The target is a bacterial DUF2188 domain-containing protein.

Target sequence: MQRMKTKYVHEGNYVAEVRVTLLEDETAWSPYLSIEDANRLDDVRDALRQGNLEAAARYGRIYELRPVAHQ

Starting binder sequence: EIIKYKIKSLYGYEEKGNGVLFQDKDRGIMLMIYKDEDGELYVNVFPYDDDEEDLSEEEIEEIVEEYFEEYEEEIEEILNQ

A model of the two together, with the target as the first chain:
């Protein structure tokens, strides 16, 4: 059984929105990622850590986080 | 402790839409509220550390209601800029 899910990856000042497929088997365990999707998430993390937003954006939408001043 | 961010989508180097993200260190989550340029509102709650299990729909609904009650004015202000 599989379902589509959006996974959010936070690195530094960025959040990547990545669509993945969750797999379930007959056990009582939580859903899990395919090896392909786990590798995609690793690639996104690496790209964000390197500041390579163009590479990260190939996997999904990228949001930039800008701190709000405290009062 | 809650840390607040303004967010923008980076789409081909263009900043589009308006959003706010709350980092809730006590719960270990991030709550993101984003309004795109078409006015569509997206609300997402996810773990701060992406290798943790996602929250249930019930947990998300409770957290979202709490944040909208507590931070209503801040959310409205950012989303309407």
């Amino acid at each position: 059984m599989q379902r589509m899910k959006t996974k959010y990856v936070h690195e530094g000042n960025y959040v990547a929105e990545v669509r993945v497929t969750l797999l379930e088997d007959e056990t009582a365990w939580s859903p899990y990622l395919s090896i392909e999707d786990a590798n995609r998430l690793d690639d996104v993390r690496d790209a964000l850590r390197q500041g390579n937003l163009e590479a990260a954006a190939r996997y999904g939408r990228i949001y930039e986080l800008r701190p709000v001043a405290h009062q | 402790e809650i840390i607040k961010y303004k967010i923008k989508s980076l789409y081909g180097y263009e900043e589009k839409g308006n959003g706010v993200l709350f980092q809730d260190k006590d719960r270990g989550i991030m709550l993101m509220i984003y309004k795109d340029e078409d006015g569509e509102l997206y609300v997402n709650v996810f773990p701060y550390d992406d290798d943790e299990e996602d929250l249930s729909e019930e947990e998300i609904e409770e957290i979202v209601e709490e944040y909208f009650e507590e931070y209503e004015e801040e959310i409205e202000e950012i989303l309407n800029q």

All structures and binding outcomes here are computed predictions, with nothing measured in the lab.

The first variant, Y5F with K6I, leaves predicted binding about level, so the starting design remains the running best. On the binder's first strand, Phe5 lies against target Leu65, Arg66 and Pro67 as tyrosine did, suggesting that the hydroxyl is dispensable. Ile6 loses lysine's contact with target Val68 but retains the backbone hydrogen bond to Arg66.

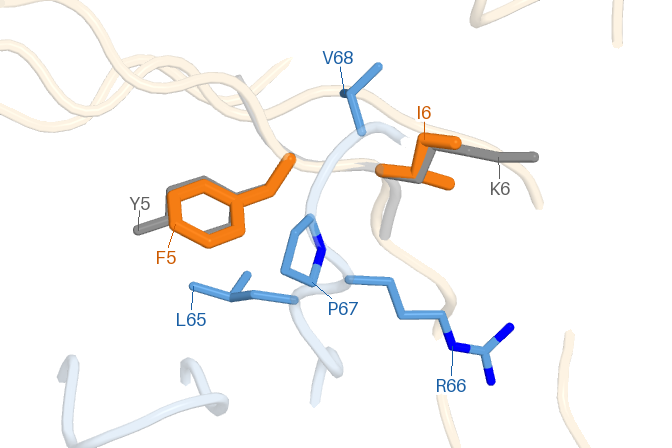
Y5F and K6I beside target Leu65, Arg66, Pro67 and Val68, with old side chains gray, new ones orange and target residues blue. These views use one predicted model apiece and draw its polar contacts as dashes; the text goes by what most predictions agree on, which may be fewer bonds.

Y48F also makes no appreciable difference to the prediction and is set aside. The binder's loop tyrosine rests against target His10, whereas phenylalanine only grazes it, so this contact seems to contribute little.

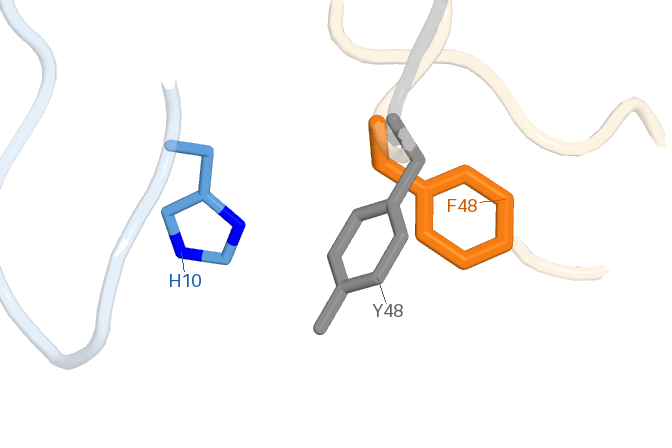
Y48F next to target His10.

Combining L21Q with D54N causes a large predicted loss, and the binder can no longer be placed reliably. In the running best, Leu21 on the third strand skims target Val15 and Leu65, while loop residue Asp54 forms salt bridges with target Lys5 and Lys7. Either a polar amide in a hydrophobic spot or the missing charge could be responsible.

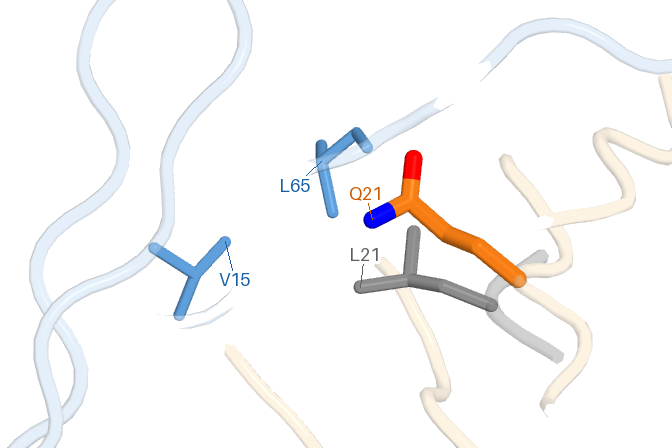
L21Q laid onto the earlier design's pose, near target Val15 and Leu65.

With K4E and L21A, predicted binding holds steady, and neither change is kept. Binder Glu4 preserves the backbone hydrogen bond and packing with target Val68 despite its reversed charge. Ala21 still brushes target Leu65, and binder Met32 picks up Val15. A small nonpolar side chain appears sufficient at position 21.

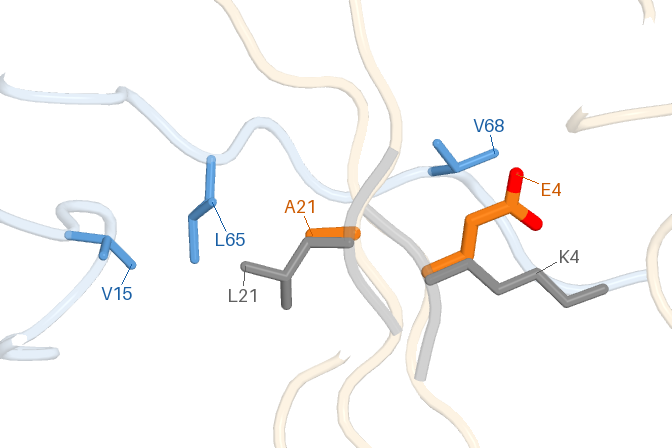
K4E and L21A with target Val15, Leu65 and Val68.

D50Y gives a predicted gain and becomes the running best. In this binder loop, aspartate contacts target Val9, forms a salt bridge with Arg45 and makes a backbone hydrogen bond to Lys7. Tyrosine gives up the salt bridge but keeps the rest, lies against target Leu41 and Arg45, and hydrogen-bonds to Asp42 and Arg45. A large ring with a polar tip plausibly suits this helical patch, which mixes hydrophobic and charged groups. Elsewhere, binder Phe46 loses contact with target Val15.

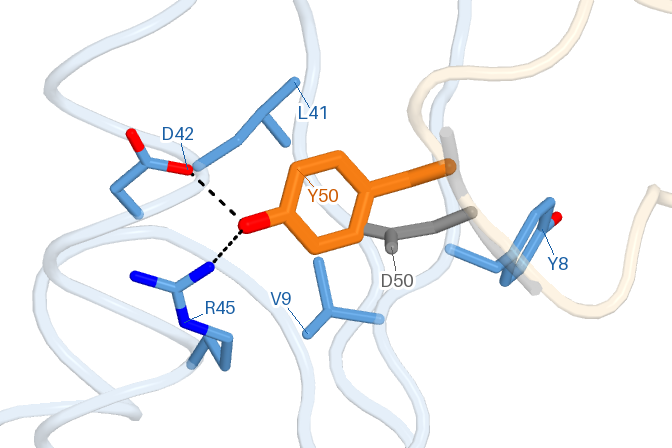
D50Y among target Tyr8, Val9, Leu41, Asp42 and Arg45.

Q23L is neutral for predicted binding and is not carried forward. Both side chains, on the binder's third strand, only just reach target His10, so the added hydrophobic surface apparently has little to cover.

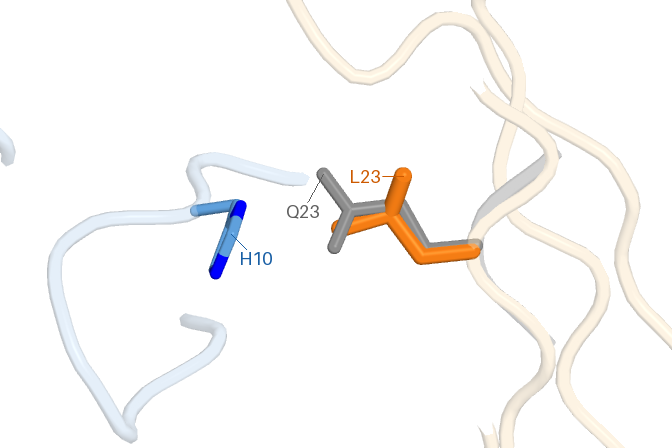
Q23L near target His10.

The variant carrying I7M, S9A, L10I and M30F is a better predicted binder, and all four changes enter the running best. On the first strand, Met7 keeps isoleucine's contact with target Leu65 and also reaches Tyr63. The others retain their partners: Ala9 meets target Arg61 and Tyr63, Ile10 meets target Tyr14 and Glu64 while pairing with the Ile62 backbone, and fourth-strand Phe30 meets target His10. Closer nonpolar packing around Tyr63 is a plausible explanation, but no single change can be credited.

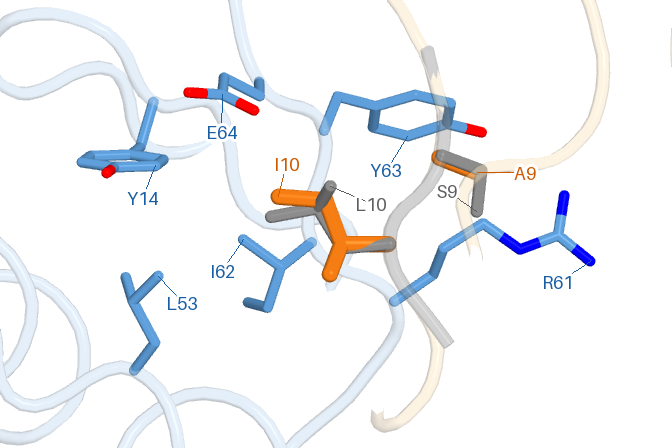
L10I and S9A with target Tyr14, Leu53, Arg61, Ile62, Tyr63 and Glu64.

F46M makes a much poorer predicted binder. Like phenylalanine, methionine on the binder's fifth strand touches target Tyr8, but contacts shift elsewhere. Binder Glu15 loses its salt bridge to target Arg66, and binder Tyr11 settles against target Leu53, Ala57 and Ile62. The flat, rigid ring may seat the binder in a way that a flexible chain cannot.

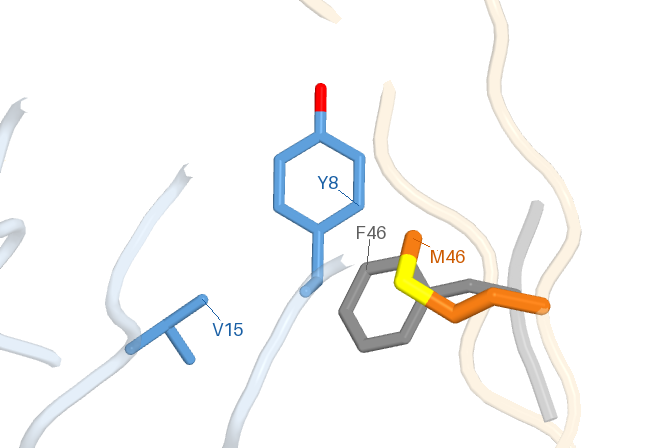
F46M beside target Tyr8 and Val15.

L21K brings a large predicted loss, leaving no dependable model of the complex. Binder Leu21 rests against target Leu65 in the running best, and burying a charge there is probably costly. This single change also makes glutamine a credible culprit in the earlier L21Q variant, without clearing D54N.

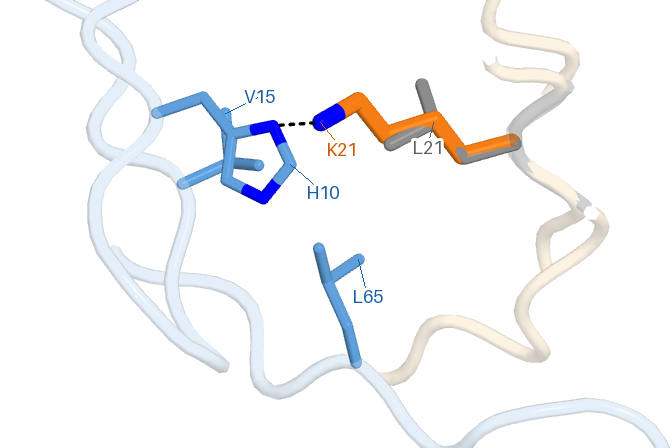
L21K with target His10, Val15 and Leu65.

Together, Y5E, M32V, Y50I and I78L produce a large predicted loss, with the binder's placement uncertain. Three well-engaged side chains are replaced: Tyr5 against target Leu65, Arg66 and Pro67, Met32 against target Tyr8 and Tyr63, and Tyr50 at the target helix. Isoleucine cannot supply Tyr50's side-chain hydrogen bonds, and valine has less reach than methionine. Ile78, in the binder's helix, only skims target Val68, but the blame cannot be apportioned.

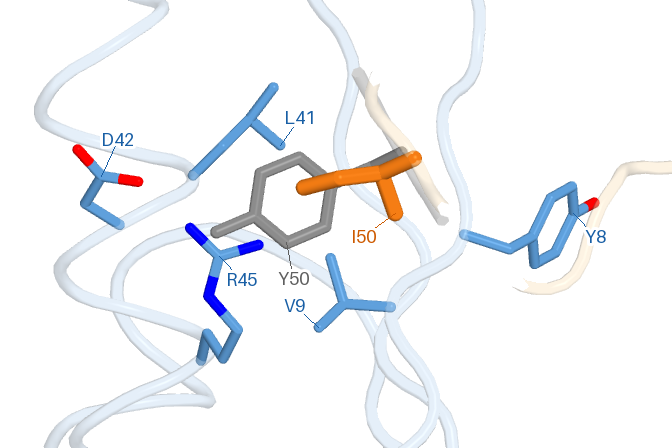
Y50I among target Tyr8, Val9, Leu41, Asp42 and Arg45.

Y48E with L55P yields a predicted gain, and the pair joins the running best. Neither loop position has a persistent target contact just before or after the change. Binder Tyr5 loses target Pro67, and binder Asp51 comes near the like-charged target Asp42, so the contacts do not explain the gain. An effect on loop shape is possible, since proline restricts the backbone.

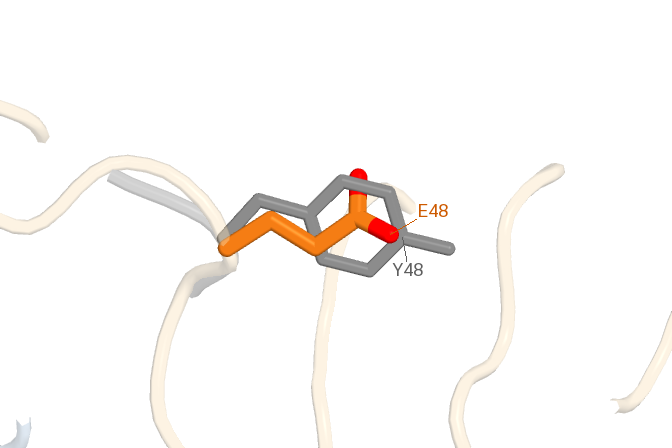
Y48E, with no target residue close enough to be drawn.

F46I is a far poorer predicted binder than the running best. Isoleucine still meets target Tyr8, but binder Met32 loses target Tyr63. As with F46M, binder Glu15 parts from target Arg66, and binder Tyr11 gains target Leu53 and Ala57. Two hydrophobic replacements with similar effects suggest that position 46 needs the aromatic ring's shape.

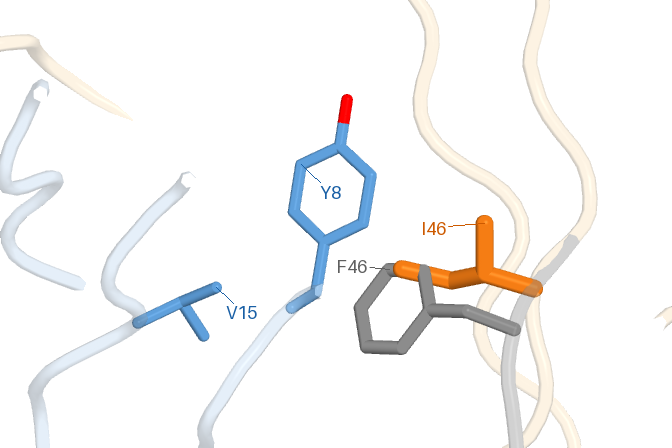
F46I beside target Tyr8 and Val15.

N44S leaves the prediction essentially unchanged, and asparagine stays. On the binder's fifth strand, serine reproduces both the hydrogen bond and the packing with target Tyr8, so either small polar residue seems adequate.

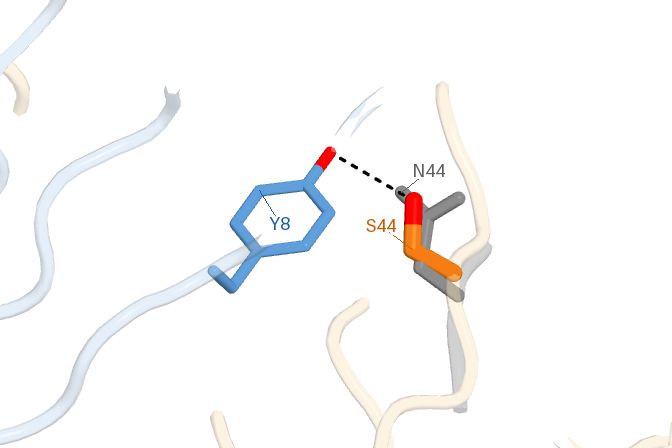
N44S next to target Tyr8.

A predicted loss follows from I10Y with L21Y. Binder Tyr10 keeps its backbone bond to target Ile62 but trades isoleucine's contacts with Tyr14 and Glu64 for Leu53. Binder Tyr21 retains target Leu65, adds packing with His10 and Val15, and hydrogen-bonds to His10. The new contacts do not rescue the variant, perhaps because one or both rings are too bulky for their sites.

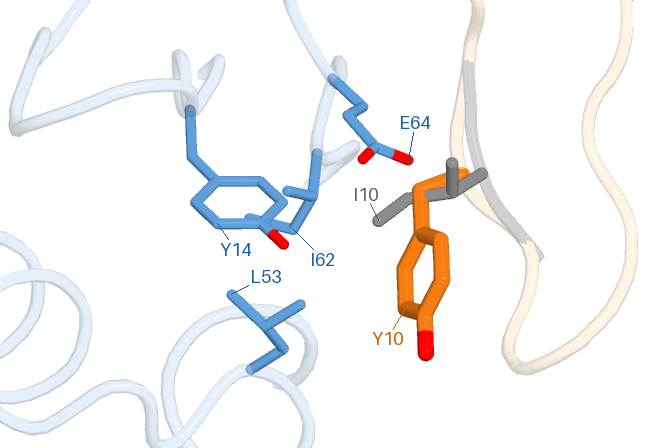
I10Y with target Tyr14, Leu53, Ile62 and Glu64.

K6Y with Y50R is about even with the running best in predicted binding and is not adopted. Binder Tyr6 adds packing against target Arg66 and Val68. Arg50 keeps target Leu41 and forms a salt bridge with Asp42, but loses Lys7 and Val9 and sits near the positive Arg45. The changes may offset each other, or arginine may be another long, polar-tipped residue that suits this patch.

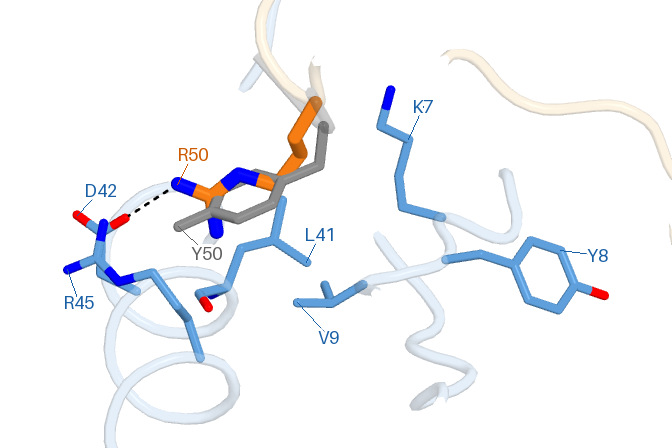
Y50R among target Lys7, Tyr8, Val9, Leu41, Asp42 and Arg45.

Y5L, E15A, M32Y and E52D make a much poorer predicted binder. Each gives something up: Leu5 loses target Arg66, Ala15 cannot form the salt bridge to it, Tyr32 loses target Tyr8, and Asp52 lacks Glu52's backbone hydrogen bond to target Lys7. Binder Lys4 also separates from target Val68, suggesting that the strand pairing frays at that end. Any of the four changes could contribute.

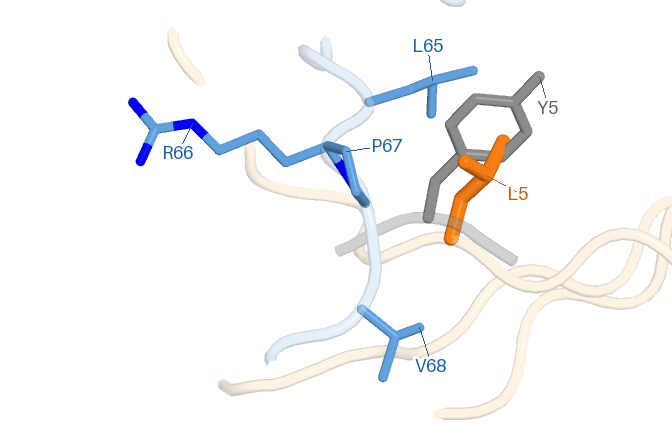
Y5L beside target Leu65, Arg66, Pro67 and Val68.

Y11D shows neither a predicted gain nor a loss, so the running best stands. Tyr11, on the binder's first strand, hydrogen-bonds to target Arg61. Aspartate makes no lasting target contact despite its complementary charge, which suggests that this bond matters little.

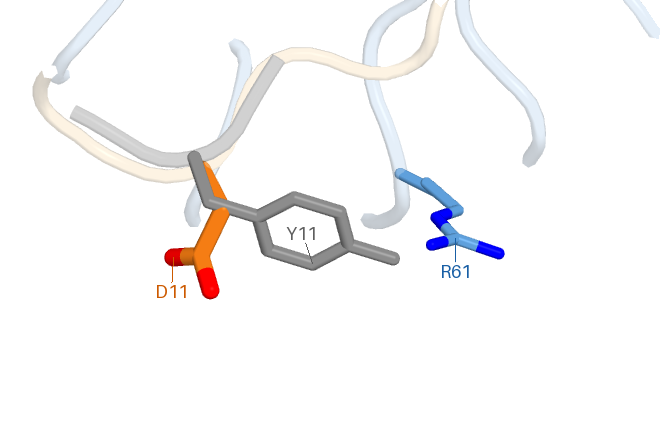
Y11D near target Arg61.

The best design overall carries I7M, S9A, L10I, M30F, Y48E, D50Y and L55P. It is a far better predicted binder than the start, with a confidently modelled interface.

Final binder sequence: EIIKYKMKAIYGYEEKGNGVLFQDKDRGIFLMIYKDEDGELYVNVFPEDYDEEDPSEEEIEEIVEEYFEEYEEEIEEILNQ

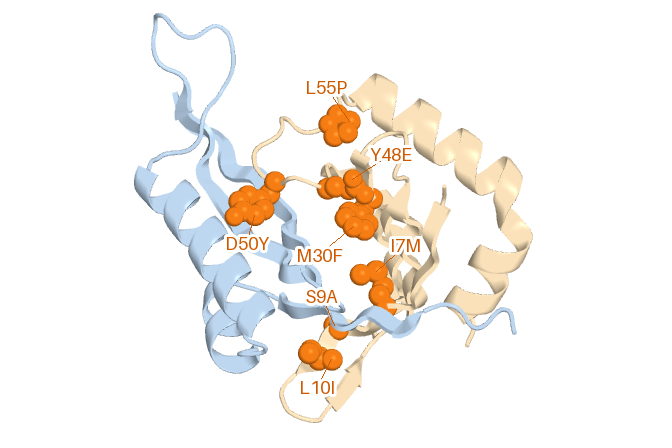
The final complex, with the target pale blue, the binder pale orange and side chains that differ from the start as orange spheres.

The predictions favor a binder whose first strand pairs, through the backbones of positions 4, 6, 8 and 10, with target Val68, Arg66, Glu64 and Ile62. Side chains at 4 and 6 can vary, and position 5 accepts tyrosine or phenylalanine. Nonpolar Met7, Ala9 and Ile10 are favored as a group with Phe30. Around target Tyr8, the preferred binder residues are an aromatic Phe46, a small hydrogen-bonding residue at 44 and probably Met32. The one gain traced to a single change is Tyr50, which reaches target Leu41, Asp42 and Arg45. Binder Glu48 and Pro55 are favored as a pair, for reasons that remain unclear.

The clearest things to avoid are aliphatic replacements for binder Phe46 and lysine at 21, where leucine or alanine fits and polar residues are suspect. The salt bridges from binder Glu15 and Asp54 are reasonable to keep, though neither is tested alone and the former disappears in one neutral variant. Binder Tyr11 settling against target Leu53 and Ala57 deserves caution, since it repeatedly accompanies large predicted losses.